Antibody Fv design against GDP-mannose pyrophosphatase

The target is GDP-mannose pyrophosphatase from Planctomycetota: MNHEQEHSILWSGDYFRVIKRGTWEIAQRHHCSGVVGIIPITNDNEVILVEQYREPLRKNVIEFSAGLVGDESGSEHESLKKAAQRELLEETGYKAVDWTYLGNGPTSAGLTNETIHYFLATKLKQINHGGGIDNESITVHHIPFHELNSWLASQESNGKILDIKIYAGLYWLNCHFK

The starting Fv, with heavy chain (HC) and light chain (LC) each numbered sequentially: VH: QVQLVQSGAEVKKPGSSVKVSCKASGYTFTIPLIHWVRQAPGQGLEWIGYIYRPRGATEYNQKFKDKATITADESTNTAYMELSSLRSEDTAVYYCARLPSGSNYWGQGTLVTVSS VL: DIQMTQSPSTLSASVGDRVTITCSASSSLENIHWYQQKPGKAPKLLIYTTSNLASGVPARFSGSGSGTEFTLTISSLQPDDFATYYCHQINREPWTFGQGTKVEVK

Backbone model:
Amino acid sequence: MNHEQEHSILWSGDYFRVIKRGTWEIAQRHHCSGVVGIIPITNDNEVILVEQYREPLRKNVIEFSAGLVGDESGSEHESLKKAAQRELLEETGYKAVDWTYLGNGPTSAGLTNETIHYFLATKLKQINHGGGIDNESITVHHIPFHELNSWLASQESNGKILDIKIYAGLYWLNCHFK
Amino acid sequence: QVQLVQSGAEVKKPGSSVKVSCKASGYTFTIPLIHWVRQAPGQGLEWIGYIYRPRGATEYNQKFKDKATITADESTNTAYMELSSLRSEDTAVYYCARLPSGSNYWGQGTLVTVSS
Amino acid sequence: DIQMTQSPSTLSASVGDRVTITCSASSSLENIHWYQQKPGKAPKLLIYTTSNLASGVPARFSGSGSGTEFTLTISSLQPDDFATYYCHQINREPWTFGQGTKVEVK
Repeated sequence: MNHEQEHSILWSGDYFRVIKRGTWEIAQRHHCSGVVGIIPITNDNEVILVEQYREPLRKNVIEFSAGLVGDESGSEHESLKKAAQRELLEETGYKAVDWTYLGNGPTSAGLTNETIHYFLATKLKQINHGGGIDNESITVHHIPFHELNSWLASQESNGKILDIKIYAGLYWLNCHFK
Repeated sequence: QVQLVQSGAEVKKPGSSVKVSCKASGYTFTIPLIHWVRQAPGQGLEWIGYIYRPRGATEYNQKFKDKATITADESTNTAYMELSSLRSEDTAVYYCARLPSGSNYWGQGTLVTVSS
Repeated sequence: DIQMTQSPSTLSASVGDRVTITCSASSSLENIHWYQQKPGKAPKLLIYTTSNLASGVPARFSGSGSGTEFTLTISSLQPDDFATYYCHQINREPWTFGQGTKVEVK
């Protein structure tokens, strides 16, 4: 009776579920609708990108540092900024003094309700070498901004996959450096 | 090789509380979603609720919301369920379980007996 | 809450018999699951999402149905199949089980 306006759970895994709402089949992470992404710039005007193997693609992907709000290493009520600070440190080994909120948007609006929130991180201080936690294996790249476009083109020519959100980041980076 | 190992049987007096543990053994990663299910003697199965450990998020069957409190300790890969204000009707075997669609893993069960 | 009602509650059968257990839901469901439980043991998944066999489950088990009516069938009962069977839904919280069907020696 009380469920007429709610969804049905079609499938439930360890980390996500598939629900049906009306005629839509929707993928959802368990108890998480928020993702943070971080665009870090060093004091030498280098952009930090990460590279890791992505099982869904079965390939290494070059992307901005990102993570879930309140994932296994955090708490449920973790703020967006606090989550971004944690993810930056875990993946890249950096802390940042200045944080600027850039905006948010859906990651795949026809499939999921996931929203990613982006921050610009500046005045970086390296704490360790990064590389991820638990079973993560993350390569950290430091690219001078004036070399970034050619570096990205070179990576694609060498068969690496670029996360599409890098191009949104290029918009924000161009705004920052202009 | 993968097991959920529960704490041993408990005998409790009415009005007291009990805390049942469920530890993952043989896993190389933390189990993110742990369910609790009970079975009273000679009865069927009742879903109590779950904890989603990455967020500390819980969901409860409303029937048990004032009876059970589900928690987890991330550092030891252990989930807990505390039953409060025990009554004789709370006598049951309590299972923890990992229940992804298409497979399932159950603890061995913990008998909680409530008697005067 | 979605009520799951199994029929029969108890079934006496012999090795080799075809056994059919039904599960009726109080509201339409997209799918259900079936569990087997032997005395003193935890439940074991047999069938998920109505008709898919869990790993290691013999082909003599099958499931079917839709809407409010679902069926578990054992085509030729074996000695290992004497147990209690439960239907189960996760479509809506709280997750609920049928009351069980005990399959016992005739």

All structures and binding outcomes here are computed predictions, not measurements.

Round 1 changes HC serine 101 to threonine. The serine rests against target Trp11 and hydrogen bonds to the Ser12 backbone. Predicted affinity is essentially unchanged, so the starting Fv remains the parent sequence. Threonine makes the same contacts, and its extra methyl appears to add little.

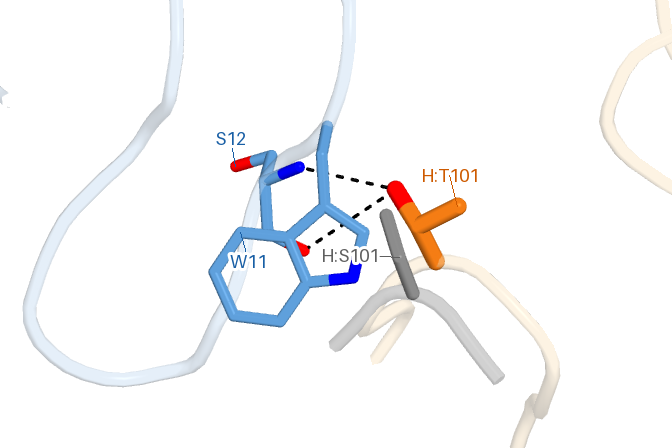
HC serine 101 to threonine beside target Trp11 and Ser12, with the old side chain gray, the new one orange and the target blue. In every panel, a dashed line is a polar contact in that particular model; the text goes by what most predictions agree on, which may be fewer bonds.

Round 2 changes HC arginine 55 to phenylalanine. This CDR-H2 arginine touches target His31 and Gly70 and hydrogen bonds to the His31 and Val69 backbones. The variant ranks higher and becomes the parent sequence. The ring sits against target His31, Cys32, Leu68, Val69 and Gly70, a largely nonpolar patch that probably suits it better than a charge. New backbone hydrogen bonds join HC Phe55 to target Ser75 and Glu76, and HC Gly56 to Ser75.

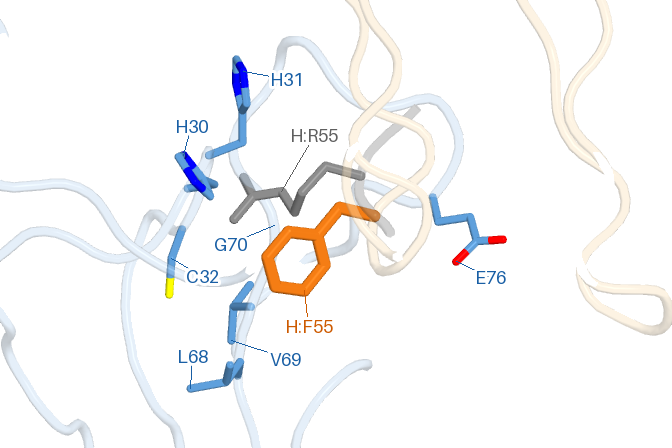
HC arginine 55 to phenylalanine, with target His31, Cys32, Leu68, Val69 and Gly70.

Round 3 changes HC tyrosine 52, which lies against target His30 and His31, to glycine. Predicted affinity decreases sharply. Glycine makes no lasting contact, and HC Phe55 loses target His31 and its backbone bonds. The tyrosine ring likely both covers the histidines and supports its own loop.

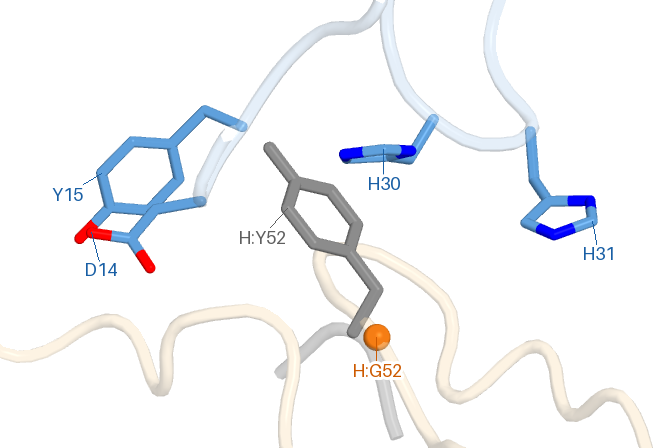
HC tyrosine 52 to glycine, with target Asp14, Tyr15, His30 and His31.

Round 4 changes HC alanine 57, another neighbor of target His31, to leucine. The change is predicted to destabilize the complex strongly. Leucine keeps His31 and reaches target Glu72, but HC Phe55 and Gly56 lose their backbone bonds to the target, suggesting that the added bulk displaces CDR-H2.

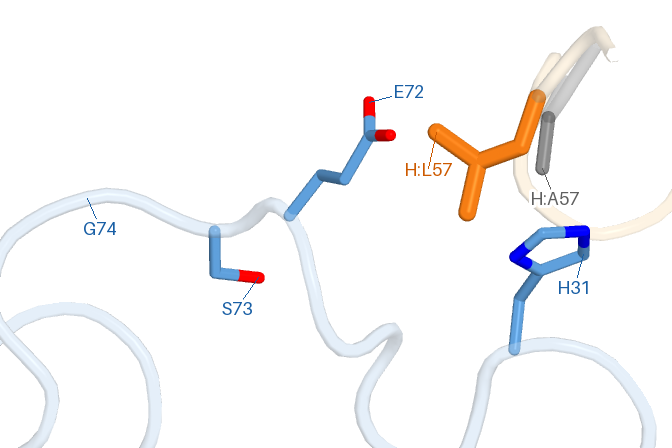
HC alanine 57 to leucine, with target His31, Glu72, Ser73 and Gly74.

Round 5 combines HC proline 32 to glutamate, HC proline 100 to leucine and LC asparagine 91 to aspartate. HC Pro32 meets target Asp14 and Tyr15, HC Pro100 grazes Ser12 and Gly13, and LC Asn91 touches Ser8 and hydrogen bonds to Ile9. The variant ranks far lower and cannot be placed reliably on the target. Repulsion between the new glutamate and target Asp14 is one possible cause.

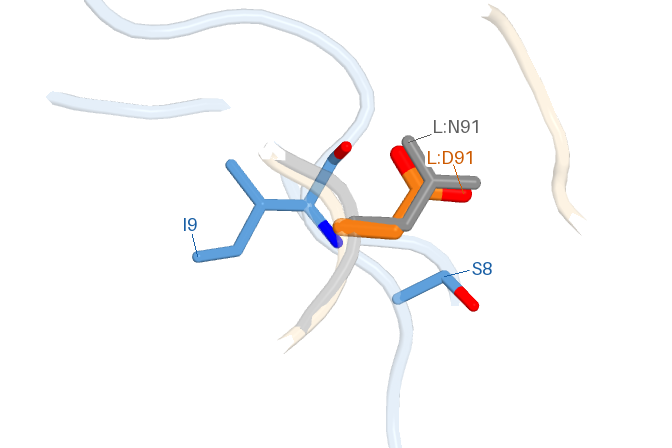
LC asparagine 91 to aspartate, overlaid on the parent pose near target Ser8 and Ile9.

Round 6 changes HC tyrosine 52 to arginine, HC alanine 57 to valine and HC serine 101 to asparagine. The tyrosine and alanine share target His31, while the serine meets Trp11 and Ser12. The set is expected to reduce affinity greatly. No dependable binding mode emerges. Ring loss and crowding would fit rounds 3 and 4, though the effects cannot be separated.

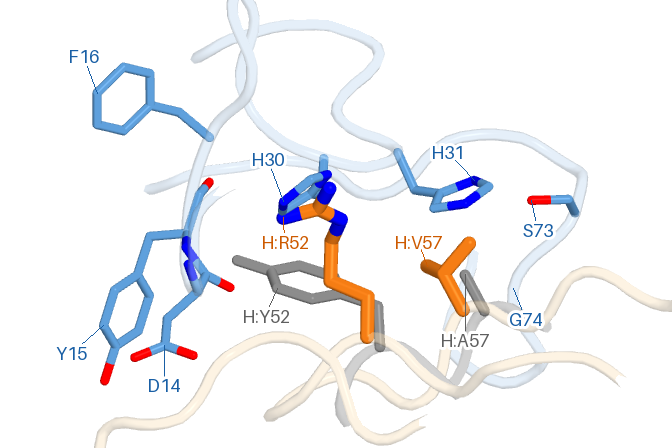
HC tyrosine 52 to arginine and alanine 57 to valine, overlaid on the parent pose near target His30, His31 and Ser73.

Round 7 changes HC leucine 33 to glycine, HC tyrosine 52 to phenylalanine and HC leucine 99 to isoleucine. The first two touch target His30, and the third brushes Ser12. Predicted affinity decreases steeply, and the bound arrangement is uncertain. Losing the leucine beside His30 may matter, but the conservative changes could also contribute.

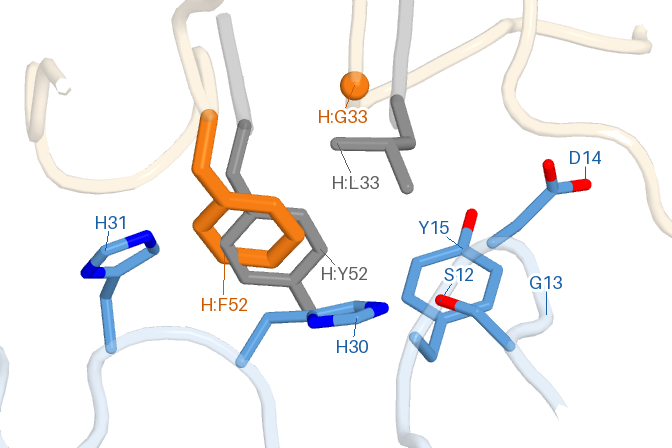
HC tyrosine 52 to phenylalanine and leucine 33 to glycine, with target Asp14, His30 and His31.

Round 8 changes LC asparagine 91 to leucine. This CDR-L3 asparagine touches target Ser8 and bonds to the Ile9 backbone through both main chain and side chain. The variant ranks lower. Leucine keeps the packing and main-chain bond but has no amide for the side-chain bond, a plausible cost.

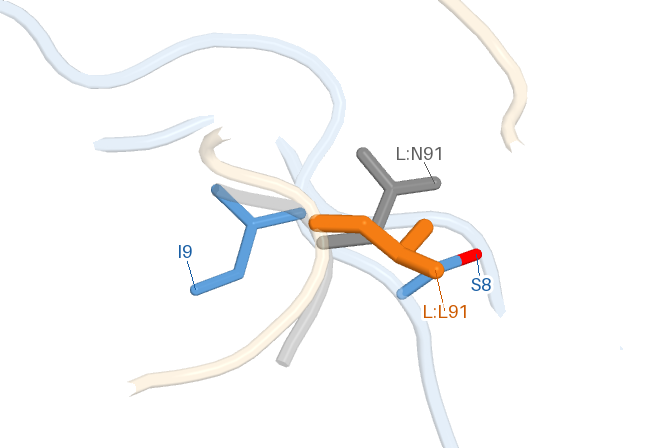
LC asparagine 91 to leucine, with target Ser8 and Ile9.

Round 9 changes HC leucine 33 to methionine, HC glycine 56 to asparagine and HC proline 100 to valine. The old residues respectively touch target His30, bond to the Ser75 backbone, and graze Ser12 and Gly13. Together the changes are predicted to stabilize the complex, and all enter the parent sequence. Methionine keeps His30, asparagine adds a side-chain hydrogen bond to Ser75, and valine lies against target Trp11, Gly13 and Asp14. These gains may outweigh the backbone bonds that HC Phe55 loses, although no single change can be credited.

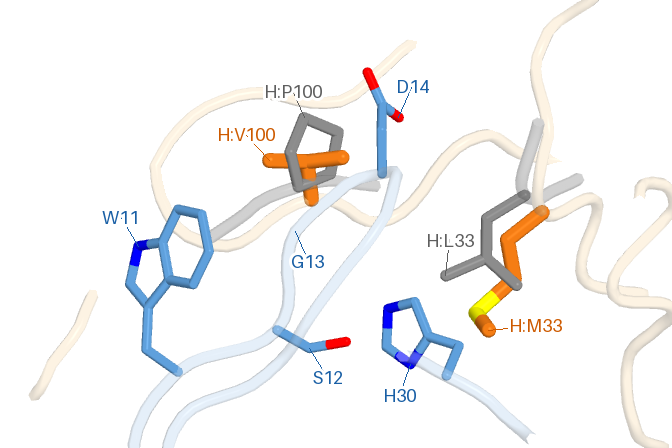
HC proline 100 to valine and leucine 33 to methionine, with target Trp11, Gly13, Asp14 and His30.

Round 10 changes LC isoleucine 90, in marginal contact with target Ile9 and Ser12, to phenylalanine. It ranks about level and is not kept. The ring meets target Ile9 and Leu10, a gain perhaps offset as LC Glu30 stops packing against Lys20 and LC Asn31 loses its bond to Leu10.

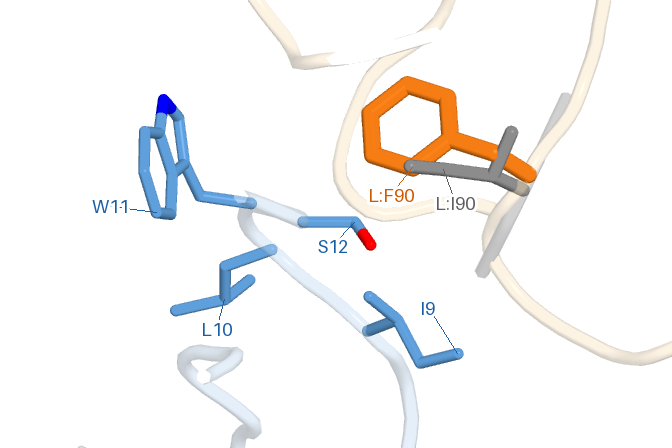
LC isoleucine 90 to phenylalanine, with target Ile9 through Ser12.

Round 11 changes LC leucine 29, a CDR-L1 residue without persistent target contact, to valine. Predicted affinity holds about steady, and the parent sequence stays. Valine also remains off the target. LC Trp95 settles against target Ser12 while LC Glu30, Asn31 and Asn91 lose contacts, shifts that may cancel.

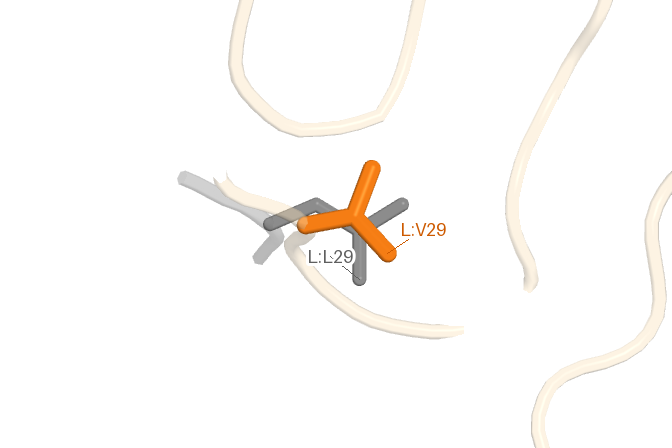
LC leucine 29 to valine, with no target residue near enough to show.

Round 12 changes HC tyrosine 52 to aspartate, HC threonine 58 to arginine and LC glutamate 30 to proline. The tyrosine covers target His30 and His31, the threonine skims Ser73, and the glutamate touches Leu10 and forms a salt bridge with Lys20. The variant ranks far lower, with no trustworthy placement. Removing both the ring and the salt bridge may be responsible.

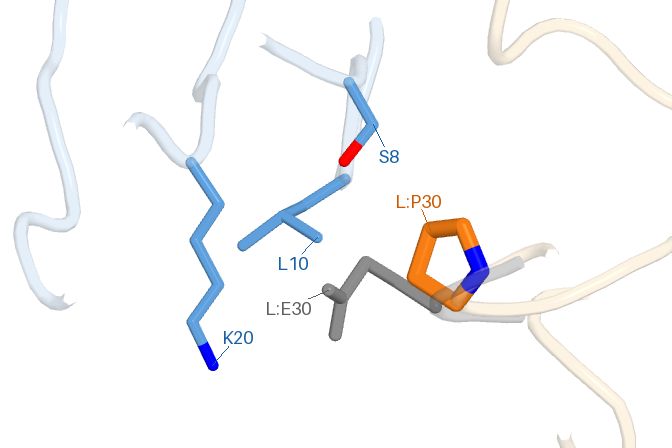
LC glutamate 30 to proline, with target Ser8, Leu10 and Lys20.

Round 13 changes HC tyrosine 52 to leucine, HC phenylalanine 55 to leucine and LC asparagine 31 to phenylalanine. Both old rings contact target His31, and the asparagine bonds to the Leu10 backbone. The combination is expected to reduce affinity markedly. The geometry is too uncertain to read, but leucine may be a poor substitute for flat rings here.

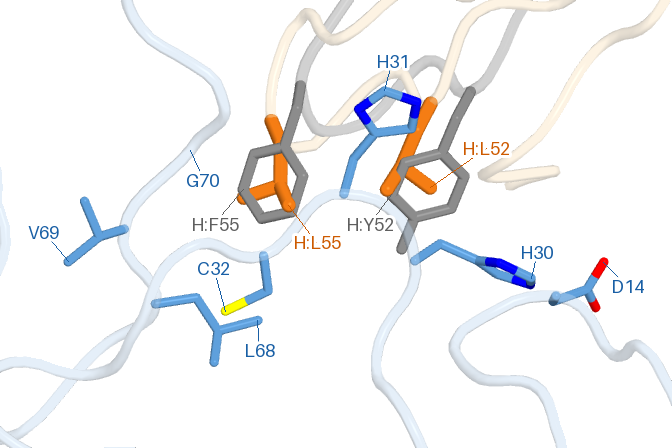
HC phenylalanine 55 and tyrosine 52 each to leucine, with target His30, His31, Cys32 and Leu68.

Round 14 changes HC asparagine 56 to aspartate, HC threonine 58 to isoleucine and LC glutamate 30 to threonine. The old residues bond to target Ser75, skim Ser73 and pair with Lys20, respectively. Predicted affinity decreases. Neither new HC residue holds a contact. LC Thr30 keeps target Leu10 and bonds to Ser8, but the salt bridge is gone, as are the hydrogen bonds from LC Asn31 and Asn91. The combined polar losses probably explain the drop.

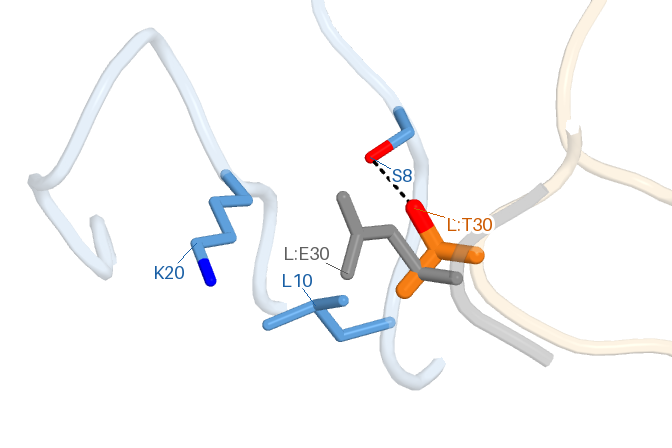
LC glutamate 30 to threonine, with target Ser8, Leu10 and Lys20.

Round 15 changes LC tryptophan 95, which only brushes target Ile9 and Ser12, to glutamine. The change is expected to enhance affinity and is kept. Glutamine has no stable target contact, so its contacts do not explain the gain.

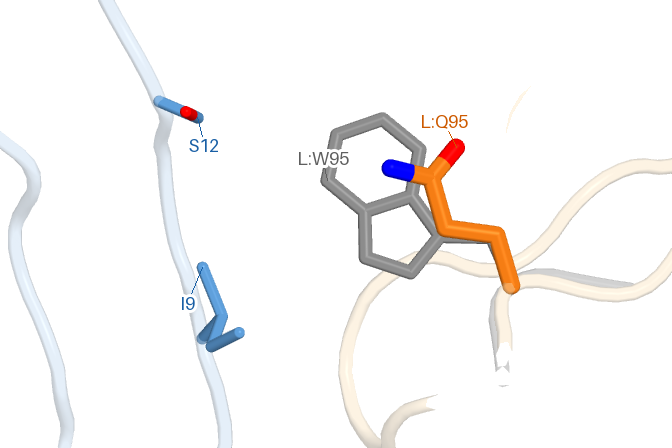
LC tryptophan 95 to glutamine, with target Ile9 and Ser12.

The best design carries HC Met33, Phe55, Asn56 and Val100 with LC Gln95. It ranks far higher than the start and has a confidently predicted interface: VH: QVQLVQSGAEVKKPGSSVKVSCKASGYTFTIPMIHWVRQAPGQGLEWIGYIYRPFNATEYNQKFKDKATITADESTNTAYMELSSLRSEDTAVYYCARLVSGSNYWGQGTLVTVSS VL: DIQMTQSPSTLSASVGDRVTITCSASSSLENIHWYQQKPGKAPKLLIYTTSNLASGVPARFSGSGSGTEFTLTISSLQPDDFATYYCHQINREPQTFGQGTKVEVK

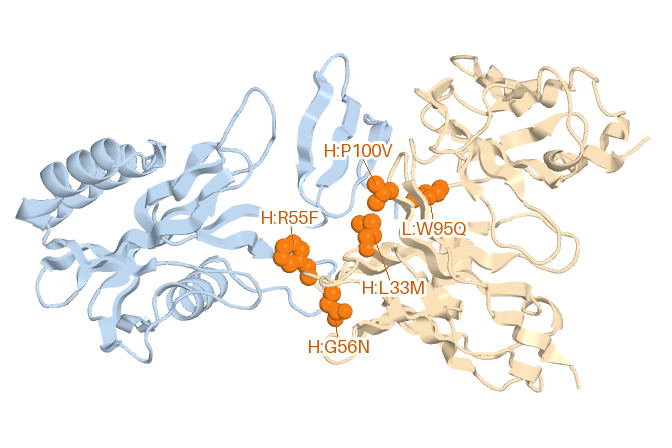
The final complex, with the target pale blue, the Fv pale orange and changed side chains as orange spheres.

The predictions favor aromatic side chains around target His30 and His31: HC Tyr52, and HC Phe55 extending onto Cys32 and Leu68 through Gly70. A small residue suits HC 57. Methionine at HC 33, a neutral amide at HC 56 for target Ser75, and valine at HC 100 are favored as a group. HC Tyr50 and Glu59 on target His31, and HC Pro32 and the salt-bridging HC Arg98 on Asp14, also carry the modelled interface, though none is tested alone.

Along the target strand from Ser8 to Ser12, the predictions favor hydrogen-bonding side chains, with serine or threonine at HC 101 and asparagine at LC 91. Glutamine is preferred to tryptophan at LC 95, and combined changes suggest keeping LC Glu30 opposite target Lys20. The predictions argue against removing the HC 52 ring, adding bulk at HC 57, or trading the LC 91 amide for a nonpolar group.